# Shaping an antibody against a Clostridium DUF4912 protein

A lysine, with its long hydrocarbon stem and charged tip, sits among prolines and hydrophobic side chains at this site on a DUF4912 domain-containing protein from Clostridium. The binder is an antibody Fv, numbered sequentially along each chain. All structures and binding outcomes here are computed predictions, not measurements.

Target sequence: MLQVDKSKIILMVQSANIVFCYFHISPIILKEFQDKYGEDAMINSKPALKIYCINNNIVTELETIFMHPLANNWYIHLDKAPMNLYVKIGRVLPDNSFVTFCISNIVTTPRKSQSEDKRVYYIDIFDDNK

Starting antibody: VH: QVQLQESGPGLVAPSQSLSITCTVSGFSLTSSAVNWVRQPPGKGLEWLGMIWGKRLERYNSALKSRLSISKDNSKSQVFLKMNSLHTDDTARYYCARSIFYGFDYWGQGTTLTVSS VL: DIVLTQSPASLSASVGETVTITCRASGNINGLLAWYQQKQGKSPQLLVYYADTLEDGVPSRFSGSGSGTQYSLKINSLQPEDFGSYYCQHVDNTPYTFGGGTKLEIK

Predicted complex (target, then binder):
């Protein structure tokens, strides 16, 4: 019986401002990376997540998070909510270029759970206030 | 076994140029990053620059105009050149291998004295 | 360029005491901070990387902590071999600047 080992990164929303991710990078991807960038590529590169925000069908890069070298999961803290996001996992080389290993699912964070946001109601006045 | 060893002229007059060689063993210079660091007598560590890959070179901002780092992969050697020396350039000069989060192997350093 | 402000510049302590050295960065360095020990006449040696992870072979009485711009190195129960100089360094982006150092002397 053959098992195909694939790289994956999965996002799971924890709150308006926290997204948990876990990931597995296949040995095949790691070998390809080392074949291209040298036998020392893993110690010469930083494990990283690149966070992308989707707004009105426009994708923007939000930030880069440098992870602990032994991590297989990470809690992503966001300053804003709600947000549509996905991440790329990979390596940052000494020239600051990013090599992508794989791309996550897309998630949508909820609105903040602040008490002033527990209810939204609509008044049917569309015109000039007043 | 990873090793780095610096060799240089020891004593140089002001206004002349410095050339220091770092000879490495136990790792691939073609894919690894090597950094230069100096330490004036009784003072702290100062990062001078880095070389990685084919042509990536980065330098200390204050010294950039006087510094040049190069390497010869076939000889496993990295070179530091500094022009227009001052007495303030008197220091112990180190080469070090960087890994992704720090400098894990250092040479023993070589002392440069800039004096008339 | 990131400036690392290390304090204290020097301290005296006895064997068995616990000491803490601090390192403040002028901007966020994303936890990419290393600590080095340098004994007199010797090359620096890596102690801690990624702010809190001990290099192999480093005794567990050393610990690093911090995030963002504030970092510290703690040495529990000082031993005679711990006296020397300590430096922090960031490796976020070049230039990979060092702190000014802390000289730890036996009282």
């Amino acid at each position: 019986m053959l098992q195909v080992d694939k790289s994956k990164i999965i996002l799971m929303v924890q709150s308006a401002n926290i997204v948990f991710c876990y990931f597995h990078i296949s040995p095949i991807i790691l070998k390809e990376f080392q074949d291209k960038y040298g036998e020392d590529a893993m110690i010469n590169s930083k494990p990283a997540l690149k966070i992308y925000c989707i707004n009105n069908n426009i994708v923007t890069e939000l930030e880069t998070i440098f992870m602990h070298p032994l991590a297989n999961n990470w809690y992503i803290h966001l300053d804003k909510a709600p947000m549509n996001l996905y991440v790329k996992i990979g390596r940052v080389l000494p020239d600051n270029s990013f090599v992508t290993f794989c791309i996550s699912n897309i998630v949508t964070t909820p609105r903040k759970s602040q008490s002033e946001d527990k209810r939204v109601y609509y008044i049917d006045i569309f015109d000039d206030n007043k | 076994q990873v090793q780095l060893q610096e060799s240089g002229p020891g004593l140089v007059a002001p206004s002349q140029s410095l050339s220091i060689t770092c000879t490495v063993s136990g790792f691939s210079l073609t894919s690894s990053a090597v950094n230069w660091v100096r330490q004036p007598p009784g003072k702290g560590l100062e990062w001078l620059g880095m070389i990685w890959g084919k042509r990536l070179e980065r330098y200390n901002s204050a010294l950039k105009s006087r510094l040049s780092i190069s390497k010869d992969n076939s000889k496993s050697q990295v070179f530091l050149k500094m022009n227009s020396l001052h007495t303030d350039d008197t220091a112990r000069y180190y080469c070090a291998r960087s890994i992704f989060y720090g400098f894990d192997y250092w040479g023993q350093g070589t002392t440069l004295t800039v004096s008339s | 360029d990131i400036v690392l402000t290390q304090s204290p510049a020097s301290l005296s302590a006895s064997v068995g005491e616990t000491v803490t050295i601090t390192c403040r960065a002028s901007g966020n360095i994303n936890g990419l901070l290393a600590w080095y020990q340098q004994k007199q006449g010797k090359s620096p040696q890596l102690l801690v990387y990624y702010a809190d992870t001990l290099e192999d072979g480093v005794p567990s009485r050393f610990s690093g902590s911090g995030s963002g711009t504030q970092y510290s190195l703690k040495i529990n129960s000082l031993q005679p071999e711990d006296f020397g100089s300590y430096y922090c360094q960031h490796v976020d982006n070049t230039p990979y600047t060092f702190g000014g150092g802390t000289k730890l002397e036996i009282k």

Each candidate is compared with the parent sequence, the best design up to that point.

## Around target Lys46

Would heavy-chain Leu56Pro with light-chain Asp92Tyr be a gain or a loss for predicted binding? A large loss. In the parent sequence, heavy-chain Leu56 rests against target Pro94 and Asp95, while the backbone of light-chain Asp92 hydrogen-bonds to target Lys46. The candidate cannot be placed reliably, so its contacts are unknown. Proline may distort its loop, or tyrosine may crowd the lysine. Neither edit is kept.

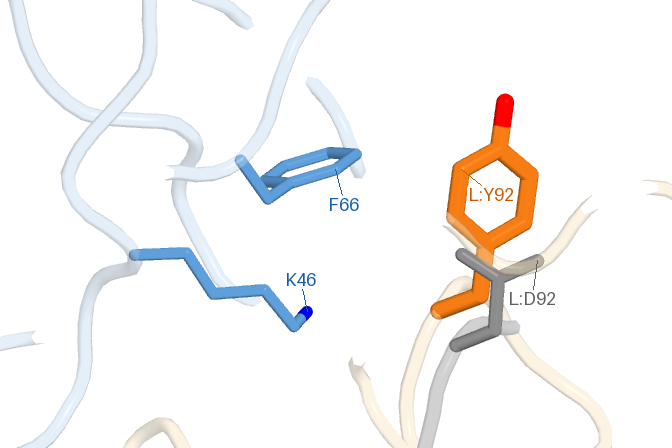
Light-chain Asp92Tyr is shown with the old side chain gray, the new one orange, and target Lys46 and Phe66 blue. Each close-up shows one of several predicted models, with close polar atoms joined by dashes; the discussion ignores those that don't recur across predictions.

True or false: heavy-chain Tyr101Phe with light-chain Asp92Trp is expected to favor binding? False; it is predicted to disfavor binding strongly. Heavy-chain Tyr101 touches target Pro47 and Pro69 and hydrogen-bonds to the backbone of target Met67. Phenylalanine lacks the hydroxyl for that bond, and tryptophan puts another bulky ring near target Lys46. With no dependable model of the complex, either could be responsible, and the parent sequence stays.

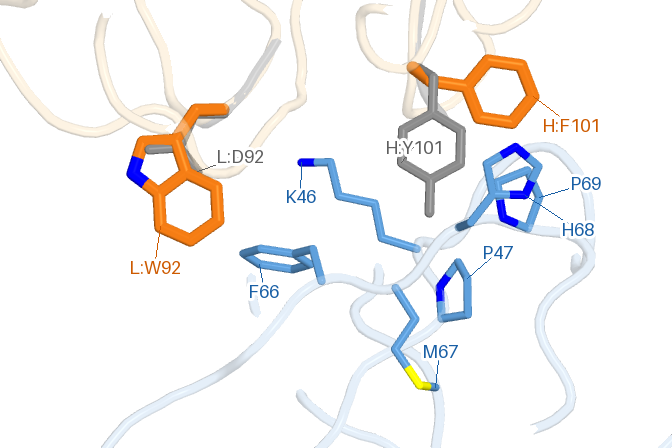
Heavy-chain Tyr101Phe and light-chain Asp92Trp are overlaid on the parent pose near target Lys46, Pro47, Met67 and Pro69.

Is predicted binding enhanced by heavy-chain Phe100Trp with light-chain Val91Leu? Yes, enhanced. In CDR-H3, tryptophan keeps the backbone hydrogen bond to target Ile43 and the packing against Ile43, Ser45, Lys46 and Pro69, and also reaches Pro47. Light-chain Leu91 retains valine's backbone bond to target Lys46, while heavy-chain Ser31 gains a hydrogen bond to target Asp40. The larger ring plausibly covers this largely nonpolar patch better, though neither edit is tested alone. Both are carried forward.

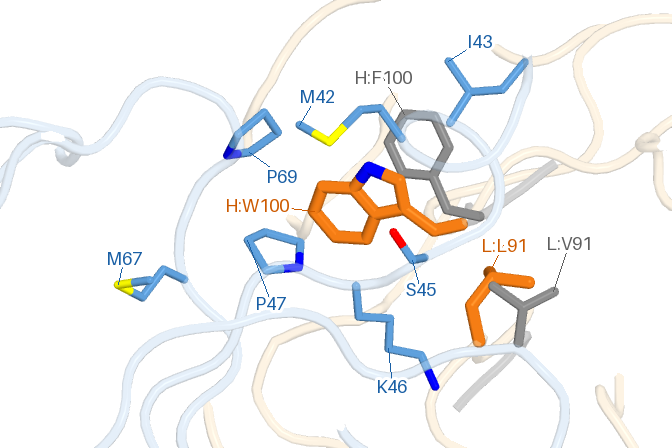
Heavy-chain Phe100Trp and light-chain Val91Leu appear with target Ile43, Ser45, Lys46, Pro47 and Pro69.

## The light chain along target Phe66 to Pro69

Would light-chain Tyr49Trp be a gain or a loss for modelled binding? A loss. This framework tyrosine lies against target Pro69. Tryptophan holds that contact and adds target His68, but neighboring light-chain Tyr50 loses its contact with Pro69. The extra bulk may come at its neighbor's expense, so an added contact need not help. Tyrosine stays.

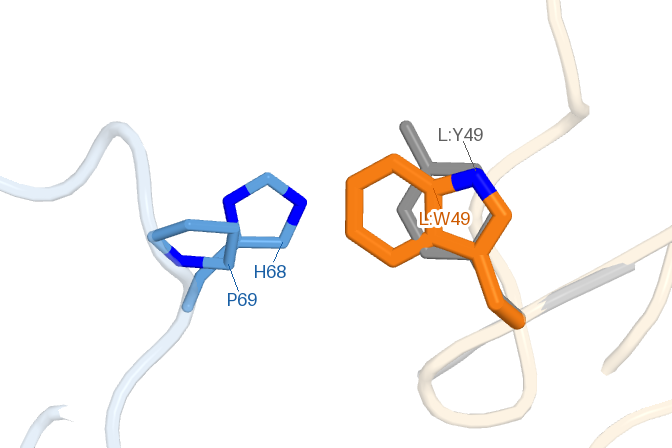
Light-chain Tyr49Trp is drawn beside target His68 and Pro69.

True or false: light-chain Leu32Gln would favor predicted binding? True. This CDR-L1 leucine leans on target Lys46 and Phe66. Glutamine still meets Phe66 but hydrogen-bonds to the lysine, and its amide probably suits that charged tip better than a hydrocarbon does.

The heavy chain adjusts too. Its Trp100 trades target Ser45 and Pro47 for Met42, its Tyr101 picks up target Lys46, and the bond to target Asp40 passes from its Ser31 to its Ser28 backbone. The edit joins the parent sequence.

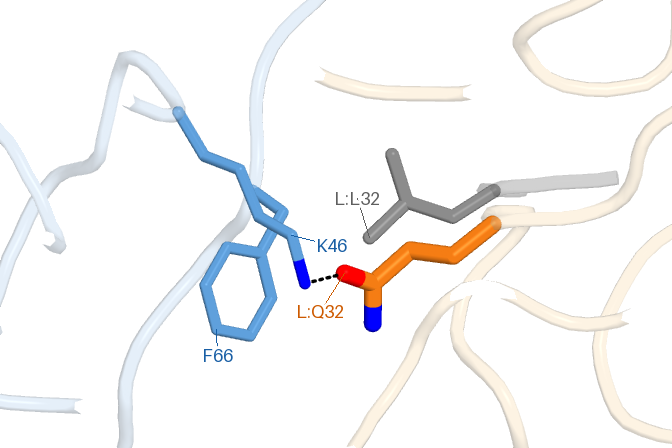
Light-chain Leu32Gln is shown with target Lys46 and Phe66.

## The helical edge near target Tyr37

Is modelled binding enhanced by heavy-chain Ser31His with heavy-chain Gly102Ser? Yes, enhanced. In CDR-H1, histidine keeps serine's contact with target Gly38 and its backbone bond to Asn44. It gives up a bond to the target Asp40 backbone, instead lying against Tyr37 and bonding to that residue's backbone. Heavy-chain Ser32 switches its hydrogen bond from target Asp40 to Asn44, and heavy-chain Ser28 lets go of target Glu39 and Asp40.

A ring that both packs and hydrogen-bonds seems to suit this edge. Heavy-chain position 102 makes no lasting target contact before or after, but could influence loop shape, so the credit cannot be divided. Both edits are kept.

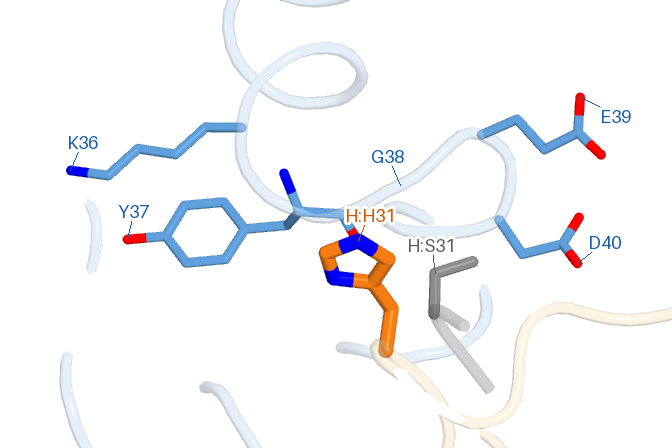
Heavy-chain Ser31His appears alongside the target stretch from Lys36 to Asp40.

## The antibody's aromatic contacts and their neighbors

Would light-chain Gln32Leu with light-chain Tyr50Glu be a gain or a loss for predicted binding? A large loss. In CDR-L2, Tyr50 hydrogen-bonds to the backbone of target Phe66 and His68 and lies against Met67 and His68. Glutamate replaces that ring with a charge, while leucine cannot form glutamine's bond to target Lys46. Both may contribute, though no trustworthy arrangement emerges to show how. The pair is dropped.

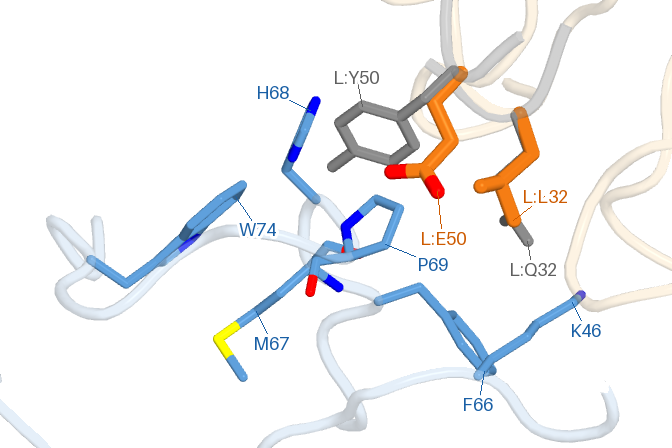
Light-chain Tyr50Glu and Gln32Leu are laid onto the parent pose near target Lys46, Phe66, Met67 and His68.

True or false: heavy-chain Trp52Tyr with light-chain Gln32Leu is expected to favor binding? False; predicted binding is far worse. In CDR-H2, Trp52 spans target Leu93, Pro94 and Asp95, and tyrosine offers less surface. The candidate's placement is uncertain. Reverting to leucine undoes an earlier gain, but previous designs docked with that leucine, so the smaller ring probably adds to the damage. Neither edit is retained.

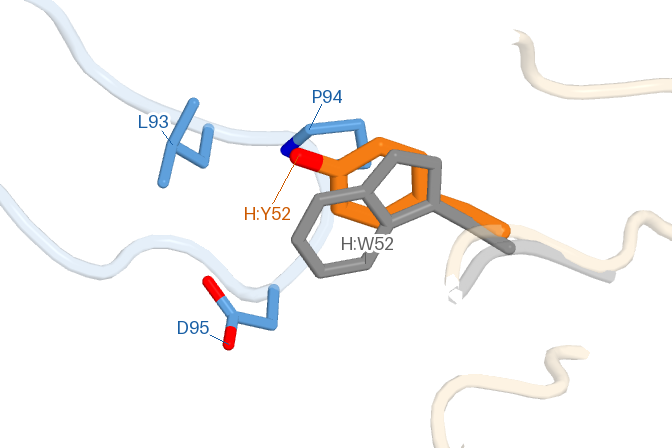
Heavy-chain Trp52Tyr is superimposed on the parent pose beside target Leu93, Pro94 and Asp95.

Is computed binding enhanced by heavy-chain Trp100Phe with heavy-chain Tyr101Val? No, greatly diminished. Together these CDR-H3 rings cover target Met42, Ile43, Lys46, Pro47, Phe66, Met67 and Pro69. The new contacts cannot be read with confidence. Phenylalanine served in the starting antibody, so suspicion falls more on valine, which has neither tyrosine's reach nor its hydroxyl. The parent sequence stands.

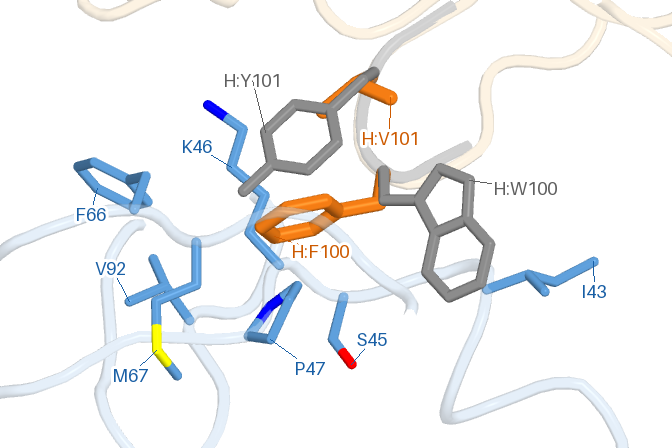
Heavy-chain Trp100Phe and Tyr101Val are overlaid on the parent pose with target Ile43, Lys46, Pro47, Phe66 and Met67.

Would heavy-chain Trp52Phe with light-chain Tyr50Leu be a gain or a loss for expected binding? A large loss, with no reliable docking. Phenylalanine shrinks the ring facing target Leu93 to Asp95. Leucine is hydrophobic but cannot supply tyrosine's hydrogen bonds to the backbone of target Phe66 and His68. Nonpolar character alone seems insufficient at one or both positions, and the edits are discarded.

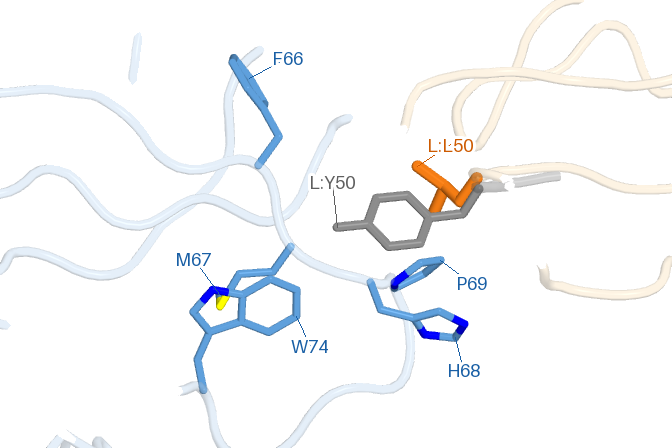
Light-chain Tyr50Leu is set onto the parent pose near target Phe66, Met67 and His68.

True or false: heavy-chain Tyr101Phe with light-chain Leu91Ile would favor modelled binding? False; it is predicted to be much weaker. The edits look conservative, yet the complex is left unresolved. Phenylalanine again removes the hydroxyl that bonds to the target Met67 backbone. Isoleucine branches nearer the main chain than leucine and might disturb the backbone bond to target Lys46. Neither is carried forward.

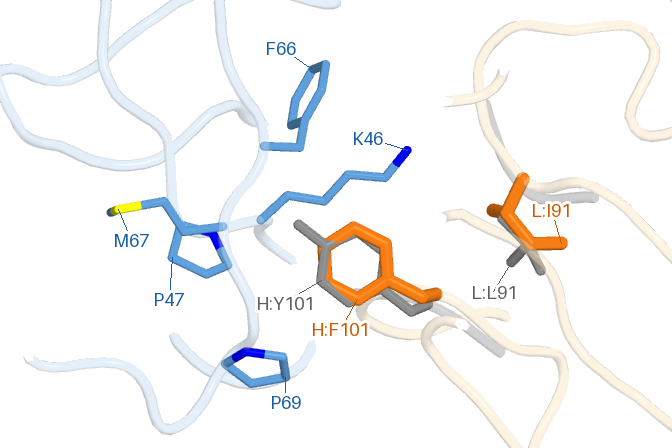
Heavy-chain Tyr101Phe and light-chain Leu91Ile are drawn with target Lys46, Pro47, Phe66, Met67 and Pro69.

## CDR-H3 beside target Ile43

Is predicted binding enhanced by heavy-chain Arg97Trp with heavy-chain Ile99Leu? No, sharply diminished. Heavy-chain Arg97 only grazes target Asp40 and Ile43, while heavy-chain Ile99 sits against Ile43. These modest contacts do not explain so large a drop, and the candidate has no dependable placement. Replacing a charge with a bulky ring at the loop's base may reshape CDR-H3. The parent sequence is unchanged.

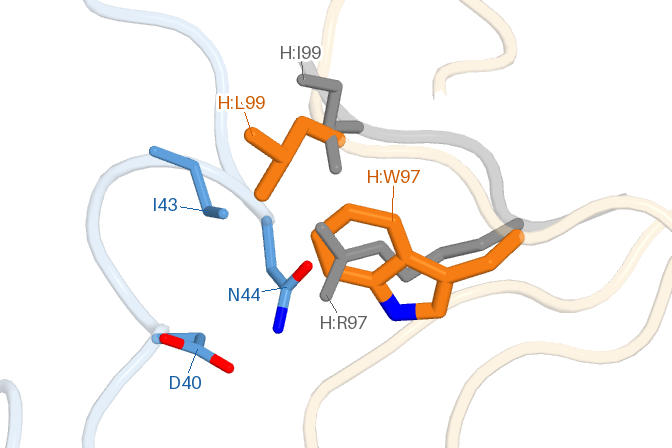
Heavy-chain Ile99Leu and Arg97Trp are laid onto the parent pose beside target Asp40, Ile43 and Asn44.

## The flanks at target His68 and Pro94

Would light-chain Tyr50Arg with light-chain Asn93Pro be a gain or a loss for computed binding? A large loss. The antibody adopts a different pose, in which arginine finds no stable partner to replace tyrosine's contacts with target Phe66 to His68. In CDR-L3, proline presses against target Asn96 and Ser97, where asparagine only brushed Asn96. That contact apparently cannot compensate, and both edits are set aside.

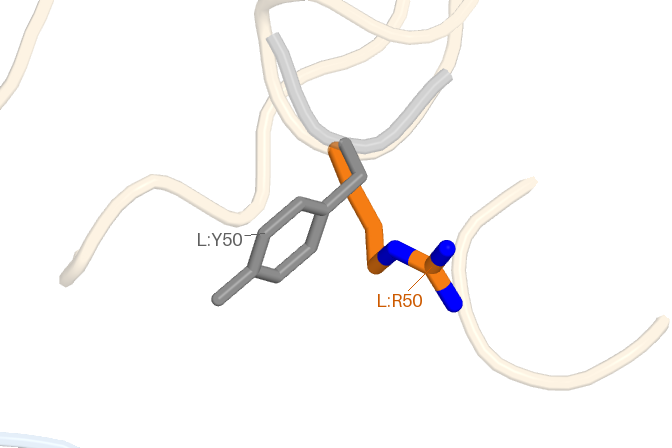
Light-chain Tyr50Arg is shown with the parent antibody laid onto the new pose and no target residue near enough to draw.

True or false: heavy-chain Trp52Phe with light-chain Tyr50Ser would favor predicted binding? False; the prediction is far worse, with no convincing placement. Serine has a hydroxyl but is probably too short to reach the backbone of target Phe66 and His68 as tyrosine does. Phenylalanine again offers less surface to target Leu93 through Asp95, so the cause cannot be isolated. Neither edit is kept.

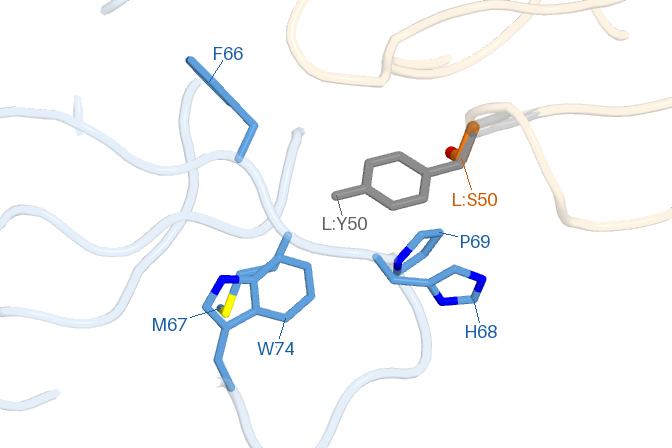
Light-chain Tyr50Ser is overlaid on the parent pose near target Phe66, Met67 and His68.

## The whole interface

The best design carries heavy-chain Ser31His, Phe100Trp and Gly102Ser with light-chain Leu32Gln and Val91Leu. Its interface is modelled with confidence, and it is predicted to bind far better than the starting antibody.

Final antibody: VH: QVQLQESGPGLVAPSQSLSITCTVSGFSLTHSAVNWVRQPPGKGLEWLGMIWGKRLERYNSALKSRLSISKDNSKSQVFLKMNSLHTDDTARYYCARSIWYSFDYWGQGTTLTVSS VL: DIVLTQSPASLSASVGETVTITCRASGNINGQLAWYQQKQGKSPQLLVYYADTLEDGVPSRFSGSGSGTQYSLKINSLQPEDFGSYYCQHLDNTPYTFGGGTKLEIK

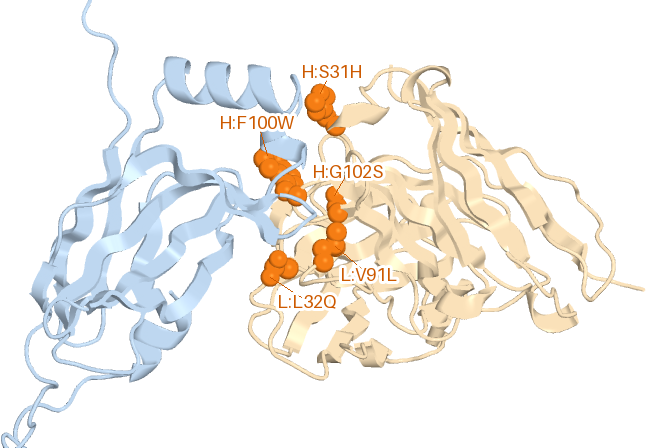
The final complex shows the target in pale blue, the antibody in pale orange and the side chains changed from the start as orange spheres.

The predictions favor large aromatics at the center: tryptophan at heavy-chain 100 over target Met42, Ile43, Lys46 and Pro69, and tyrosine at heavy-chain 101 bonding to the target Met67 backbone. Around target Lys46 they favor hydrogen-bond acceptors, supplied by light-chain Gln32 and the backbone of light-chain Leu91 and Asp92. The glutamine is the only gain traced to a single edit.

On the flanks, they favor the broad ring of heavy-chain Trp52 against the target Pro94 loop, and rings that also hydrogen-bond to target backbone, namely light-chain Tyr50 and heavy-chain His31.

They disfavor tryptophan at light-chain 49. With less certainty, because these edits come in pairs, they also argue against shrinking heavy-chain Trp52 or Tyr101, replacing light-chain Tyr50, putting bulky rings at light-chain 92 or heavy-chain 97, and introducing proline at heavy-chain 56 or light-chain 93.